The target was a DUF1232 domain-containing protein from Priestia: MGIGKRMLTRYMSKAIPFVKNKKRSASLLTGVIHKVKKRSFKQSKEELTWLINMFRDWIKGDYPNIPKRTLLTVAGTLLYVLSPIDLVPDFLFLIGVLDDFAVISFAMKQIEKDINQYKAWFQSQKRPLELPEDTISSTK

The starting design was a 74-residue minibinder: MSLKKLKKMRRKVRRRYERQIKFITKRLKRLKAEGASKEEIQRVKNQLDFVEDQFEISEIQFDIPEEEVEEAQQ

The site combined a greasy patch with a positively charged rim. The binder laid its second helix across it, setting Ile57 among the target's Phe18, Leu28, Leu79 and Leu82. Acidic side chains along that helix paired with the target's Lys23 and Arg24 at one end and Arg6 and Arg10 at the other, while the binder's first helix reached the target near Val88.

All structures and changes in binding described here came from computation, not from measurement. Each mutant was built on the best design so far, the baseline, and compared with it.

I57W was expected to weaken binding. The binder's Ile57 had nestled among the target's Phe18, Leu28, Leu79 and Leu82, and with tryptophan there the model found no reliable way to seat the binder. The indole ring was probably too bulky for a hollow that suited a compact, branched side chain. The starting design stayed as the baseline.

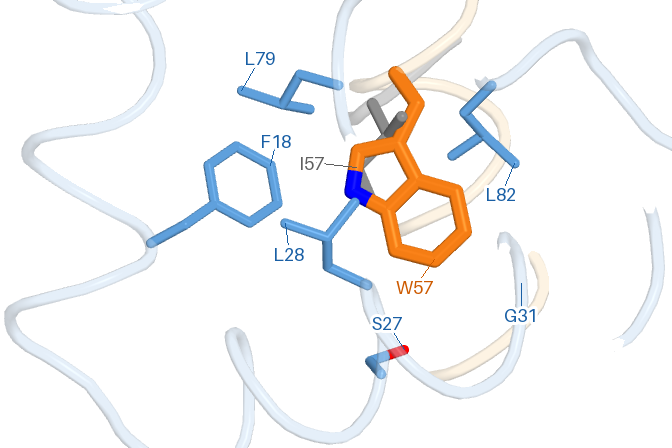
I57W, with the old side chain in gray, the new one in orange, and target residues including Phe18, Leu28, Leu79 and Leu82 in blue. These views use one predicted model apiece and draw its polar contacts as dashes; the discussion ignores those that don't recur across predictions.

When the binder took on Q61H, the predicted result was an improvement in binding. Gln61, on the second helix, had hydrogen-bonded to the backbone of the target's Leu79 and Leu82 and rested against Ser83. Histidine kept all of that, added a bond to the backbone of Tyr80, and packed against Tyr11, Leu82, Pro84 and Phe91. Its flat, polar ring seemed well suited to a spot where exposed backbone met nonpolar side chains. This mutant became the baseline.

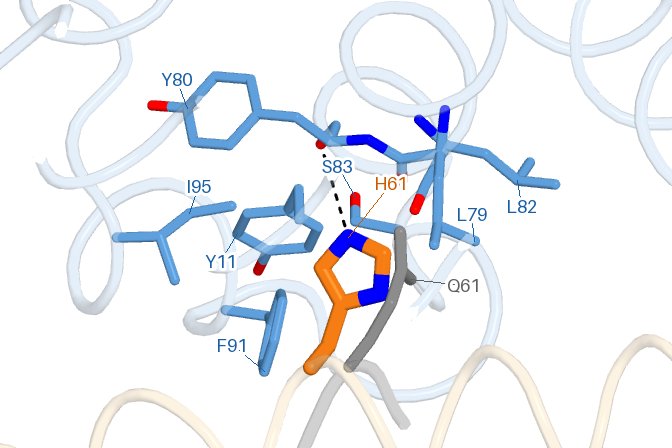
Q61H among the target's Tyr11, Leu79, Tyr80, Leu82, Ser83 and Phe91.

After R16L, F50Y and I60M, the binder showed a large loss in modelled affinity. Its Arg16 had touched the target's Leu87 and bonded to that residue's backbone, Phe50 had lain on Ser27 and Thr30, and Ile60 had met Tyr11, Lys14, Phe18 and Leu79. The mutant could not be placed with confidence, so there were no new contacts to point to a culprit. All three mutations were dropped.

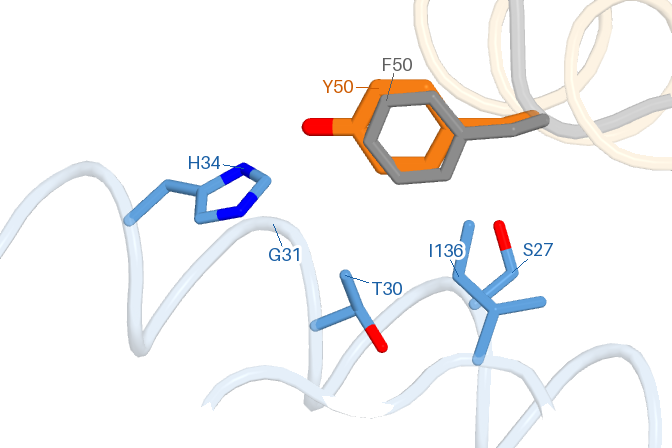
F50Y beside the target's Ser27, Thr30, Gly31, His34 and Ile136.

The thing to know about R16A, D63G and I64V is that together they greatly weakened the predicted interaction. The binder's Arg16 had held the target's Leu87, Asp63 had grazed Lys14, and Ile64 had leaned on Arg10, Tyr11 and Lys14. Again no trustworthy arrangement emerged, and the set was discarded. Every replacement was smaller, and glycine tends to loosen helices, so lost contact and lost rigidity were both plausible causes.

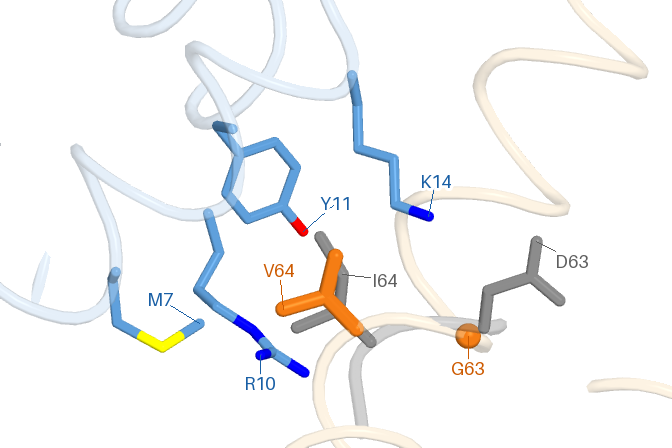
I64V and D63G near the target's Met7, Arg10, Tyr11 and Lys14.

Computed against the baseline, P65F came out positive for binding. By this point the binder's Pro65 had no lasting contact with the target, and phenylalanine only brushed the target's Tyr11 and Ser83. Nearby, the binder's Phe62 gained contact with Pro84, while Ile60 lost Tyr11 and Leu79 and Ile64 lost Lys14. These trades did not clearly explain the gain, though removing a proline may have steadied the second helix. P65F was carried forward.

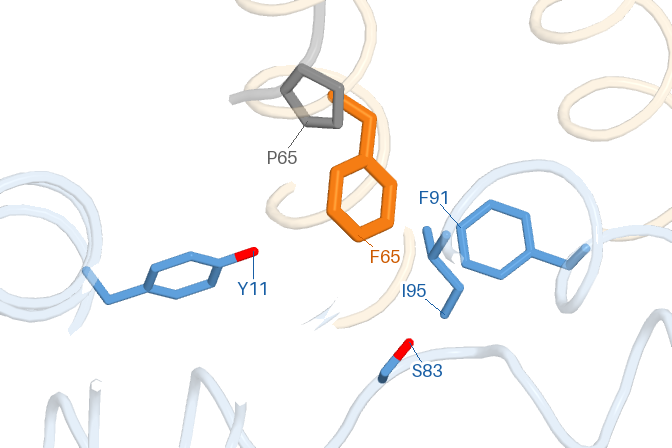
P65F with the target's Tyr11, Ser83, Phe91 and Ile95.

The combination of D49S, F62Y and F65M was expected to weaken binding. Serine gave up the salt bridge from the binder's Asp49 to the target's Lys23, and tyrosine lost Phe62's contact with Pro84, although methionine found the target's Leu92. Among other shifts, the binder's His61 gained a hydrogen bond to Tyr11 but lost the one to Tyr80's backbone. Any of these losses could have mattered, and the baseline stood.

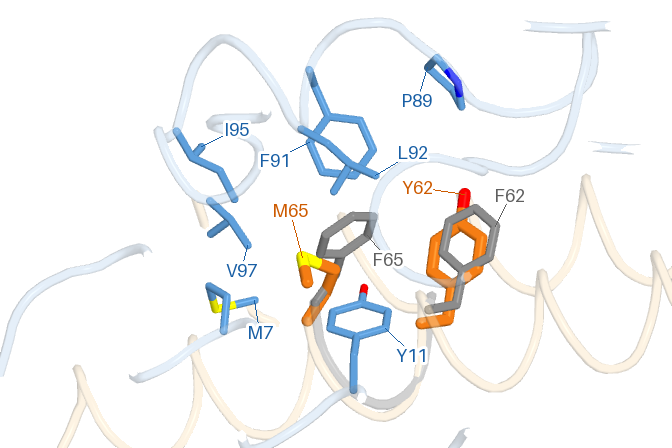
F65M and F62Y near the target's Met7, Tyr11, Phe91, Leu92 and Ile95.

With E56M in the binder, the modelled result was a loss of binding. Glu56 had formed a salt bridge with the target's Arg24, whereas methionine lay against Arg24 and Phe18. The binder's His61 also stopped packing against Leu82, and its Phe62 left Pro84. New nonpolar contact apparently could not make up for the charge pair, so glutamate stayed.

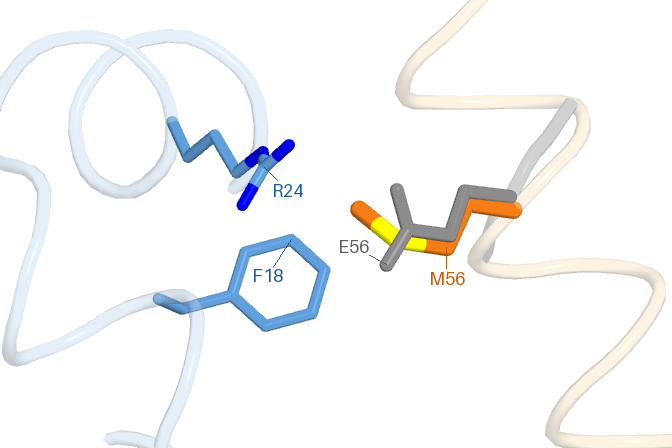
E56M next to the target's Phe18 and Arg24.

After V13M, S58I and H61F, predicted affinity fell far below the baseline. The binder's Met13 touched the target's Leu87 as valine had, and Ile58 sat more firmly on Pro84 than serine had. Phe61 met the target's Ser83, Pro84 and Val88, but it could not make histidine's hydrogen bonds to the backbone of Leu79, Tyr80 and Leu82. That loss was the likeliest cause, though this mutant did not isolate it. None of the three was kept.

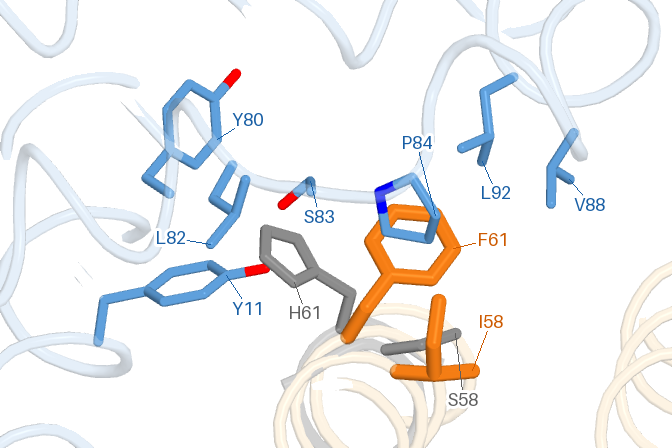
H61F and S58I among the target's Tyr11, Tyr80, Leu82, Ser83, Pro84 and Val88.

The main point about M9R, D53T and Q54M is that they left the computed interaction about where it was. The binder's position 9 moved from the target's Val88 to Leu87, with arginine bonding to the backbone there. Thr53 still touched the target's Ser27, but lost aspartate's hydrogen bond to it and the salt bridge to Arg24. Met54 exchanged a bond to Ser27's backbone for packing against Ser27 and Leu82. Gains and losses may have cancelled, and the baseline was unchanged.

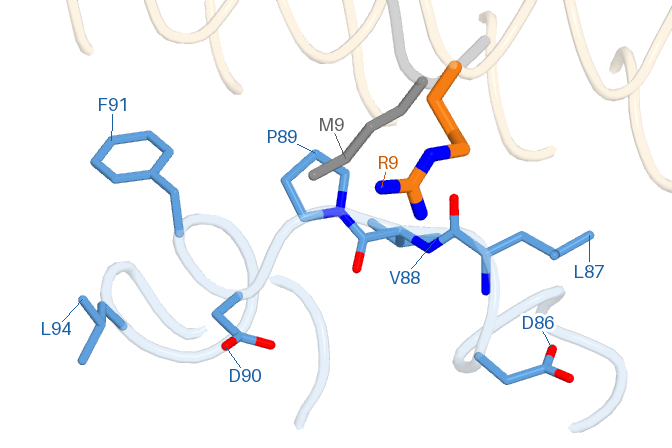
M9R beside the target's Asp86, Leu87, Val88 and Asp90.

Set against the baseline, F50Y alone was computed to be roughly flat for binding. Tyrosine kept the binder's contacts with the target's Ser27, Thr30 and Ile136, losing only Gly31, and it was not adopted. Its harmlessness here suggested that the earlier setback with R16L, F50Y and I60M owed more to the other two mutations, although the baseline had changed since then.

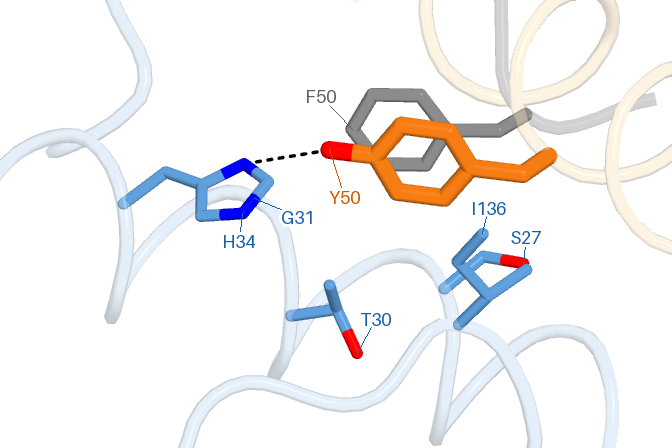
F50Y with the target's Ser27, Thr30, Gly31 and Ile136.

E67D was expected to leave binding much as it was. Glutamate and aspartate at the binder's position 67 each formed a salt bridge with the target's Arg10. Charge seemed to matter more than length, perhaps because arginine is flexible enough to reach either. The baseline kept Glu67.

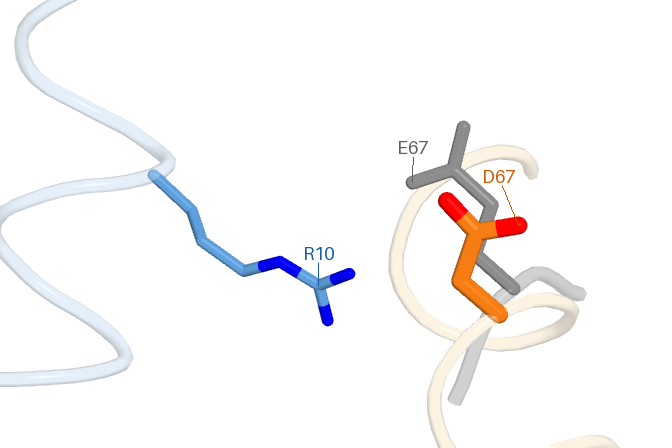
E67D and the target's Arg10.

When the binder took on M9R by itself, the prediction was essentially no change in binding. Arginine again traded methionine's contact with the target's Val88 for packing and a backbone hydrogen bond at Leu87, while the binder's Phe62 picked up Val88. The extra bond brought no evident advantage, and the mutation was set aside.

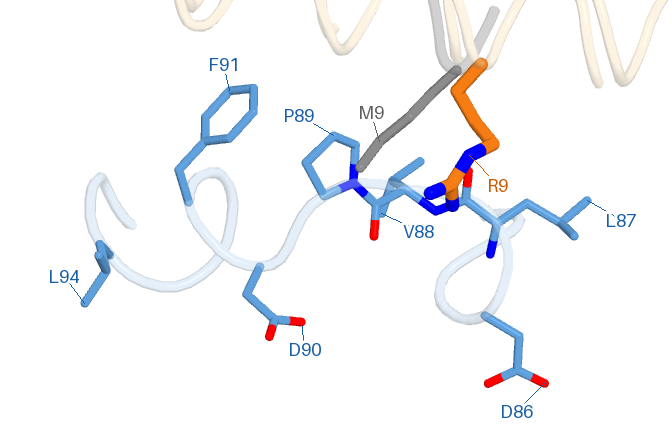
M9R near the target's Leu87, Val88, Phe91 and Leu94.

After H61Q, the binder showed a steep drop in predicted affinity. The restored glutamine still bonded to the backbone of the target's Leu79 and Leu82 and touched Tyr11 and Pro84, but it lost the bond to Tyr80 and the packing against Leu82 and Ser83. Together with the mutant containing H61F, this suggested that the position benefited from having a ring and hydrogen bonding in the same side chain. His61 stayed.

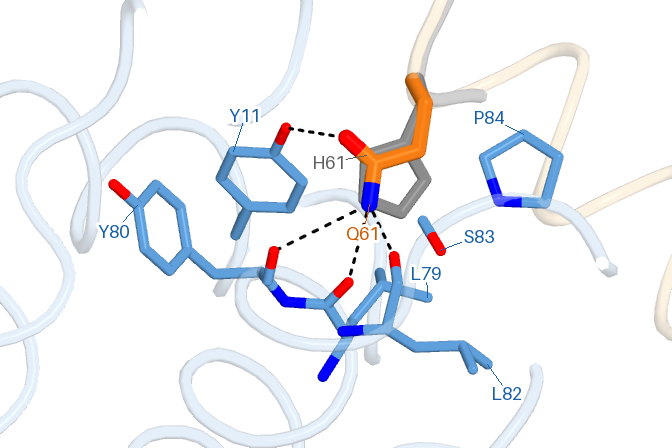
H61Q among the target's Tyr11, Leu79, Tyr80, Leu82, Ser83 and Pro84.

The thing to know about Q47E is that it left the modelled interaction more or less alone. Neither side chain at the binder's position 47 held a consistent contact with the target, so the new charge had no obvious partner. A contact appeared between the binder's Met1 and the target's Phe91 without apparent benefit, and the mutation was not kept.

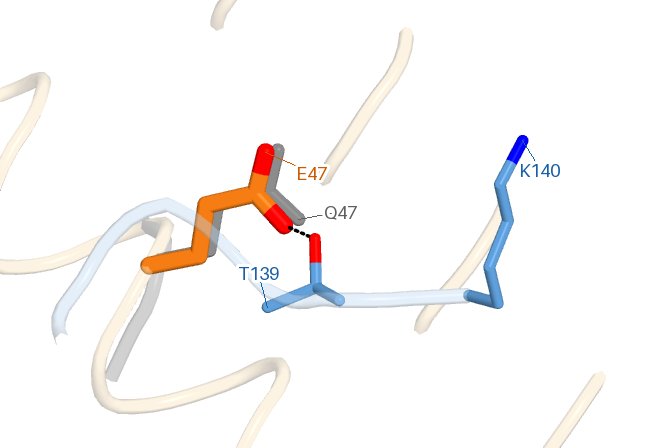
Q47E with the target's Thr139 and Lys140.

Computed against the baseline, Q54N came out negative for binding. The binder's Gln54 had hydrogen-bonded to the backbone of the target's Ser27, while asparagine, one carbon shorter, merely skimmed Leu82. The probable trouble was that it gave up the bond without gaining real packing in return. It was dropped.

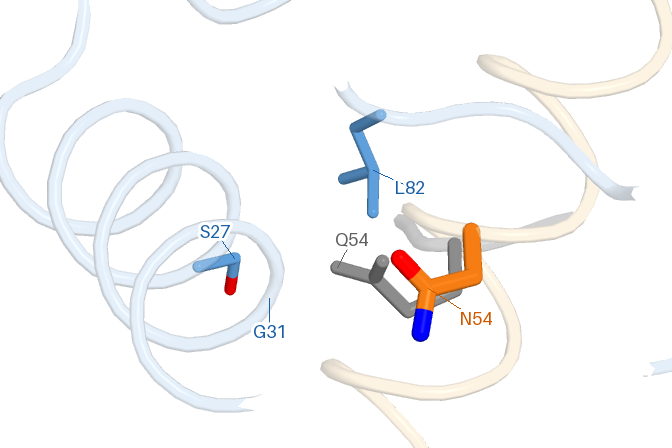
Q54N beside the target's Ser27, Gly31 and Leu82.

Together, M9F, Q54M and V69F were expected to improve binding. The binder's Phe9 settled on the target's Leu87, where methionine had touched Val88, and Met54 replaced glutamine's backbone bond with packing against Ser27 and Leu82. Position 69 had no stable target contact before or after, and the binder's Met1 gained contact with Phe91. Better nonpolar packing was a reasonable explanation, but no single mutation could be credited. All three entered the baseline.

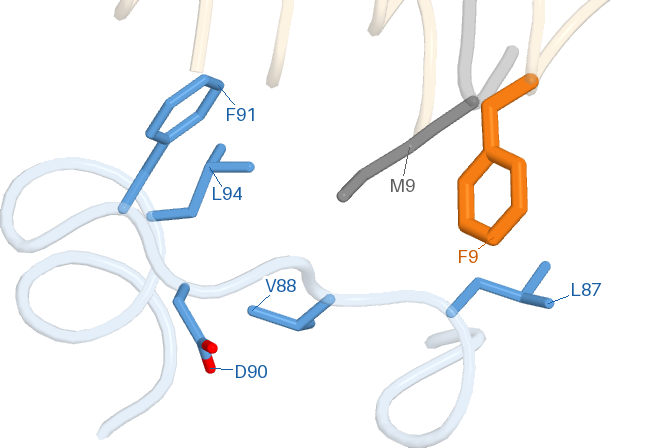
M9F near the target's Leu87, Val88, Asp90, Phe91 and Leu94.

With N46D in the binder, the predicted result was no real change in binding. Asn46 had hydrogen-bonded to the target's Lys23, and aspartate turned that into a salt bridge, while the binder's Met1 lost touch with Phe91. Lys23 was already paired with the binder's Asp49, which may have left little for another acid to add. Asn46 was retained.

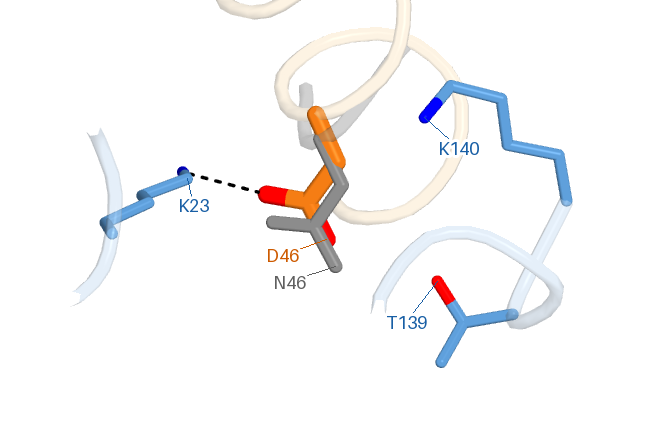
N46D with the target's Lys23, Thr139 and Lys140.

The best design overall carried M9F, Q54M, Q61H, P65F and V69F. Its interface was modelled with confidence, and it was predicted to bind far better than the start.

Its sequence was: MSLKKLKKFRRKVRRRYERQIKFITKRLKRLKAEGASKEEIQRVKNQLDFVEDMFEISEIHFDIFEEEFEEAQQ

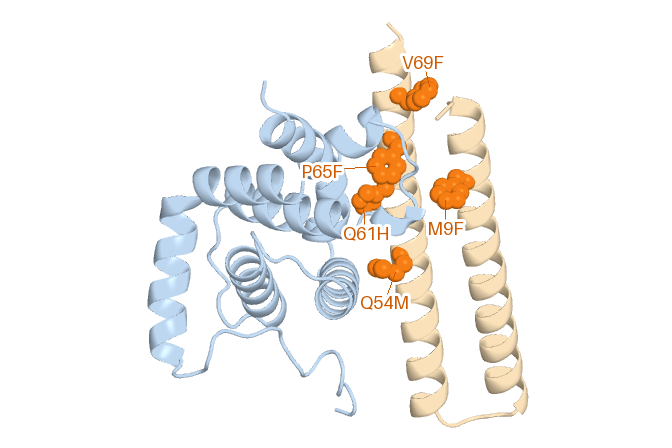
The whole final complex, with the target in pale blue, the binder in pale orange, and side chains that differ from the start as orange spheres.

For this target, the predictions favored a helix anchored by Ile57 and His61. Compact isoleucine suited the target's patch of Phe18, Leu28, Leu79 and Leu82, and histidine both bonded to the backbone at Leu79 and Tyr80 and packed against Tyr11, Leu82, Ser83 and Pro84. The binder's Phe50, Met54, Ile60, Phe62 and Ile64 extended the nonpolar face, while its Phe9 and Val13 covered the target's Leu87. Phenylalanine was preferred to proline at binder position 65, and in the final model it lay against the target's Pro84, Val97 and Leu98.

Around that core, the favored design met positive charge with acids: the binder's Asp49 faced the target's Lys23, Asp53 and Glu56 faced Arg24, and Glu67, Glu68 and Glu71 gathered at Arg10, with Glu68 also reaching Arg6. Further acids at binder positions 46 and 47 brought no predicted gain. The predictions argued against tryptophan at 57, glutamine at 61, asparagine at 54 and methionine in place of the acid at 56. They also suggested caution with the binder's Arg16, since both mutants that replaced it fared much worse, though each carried other mutations too.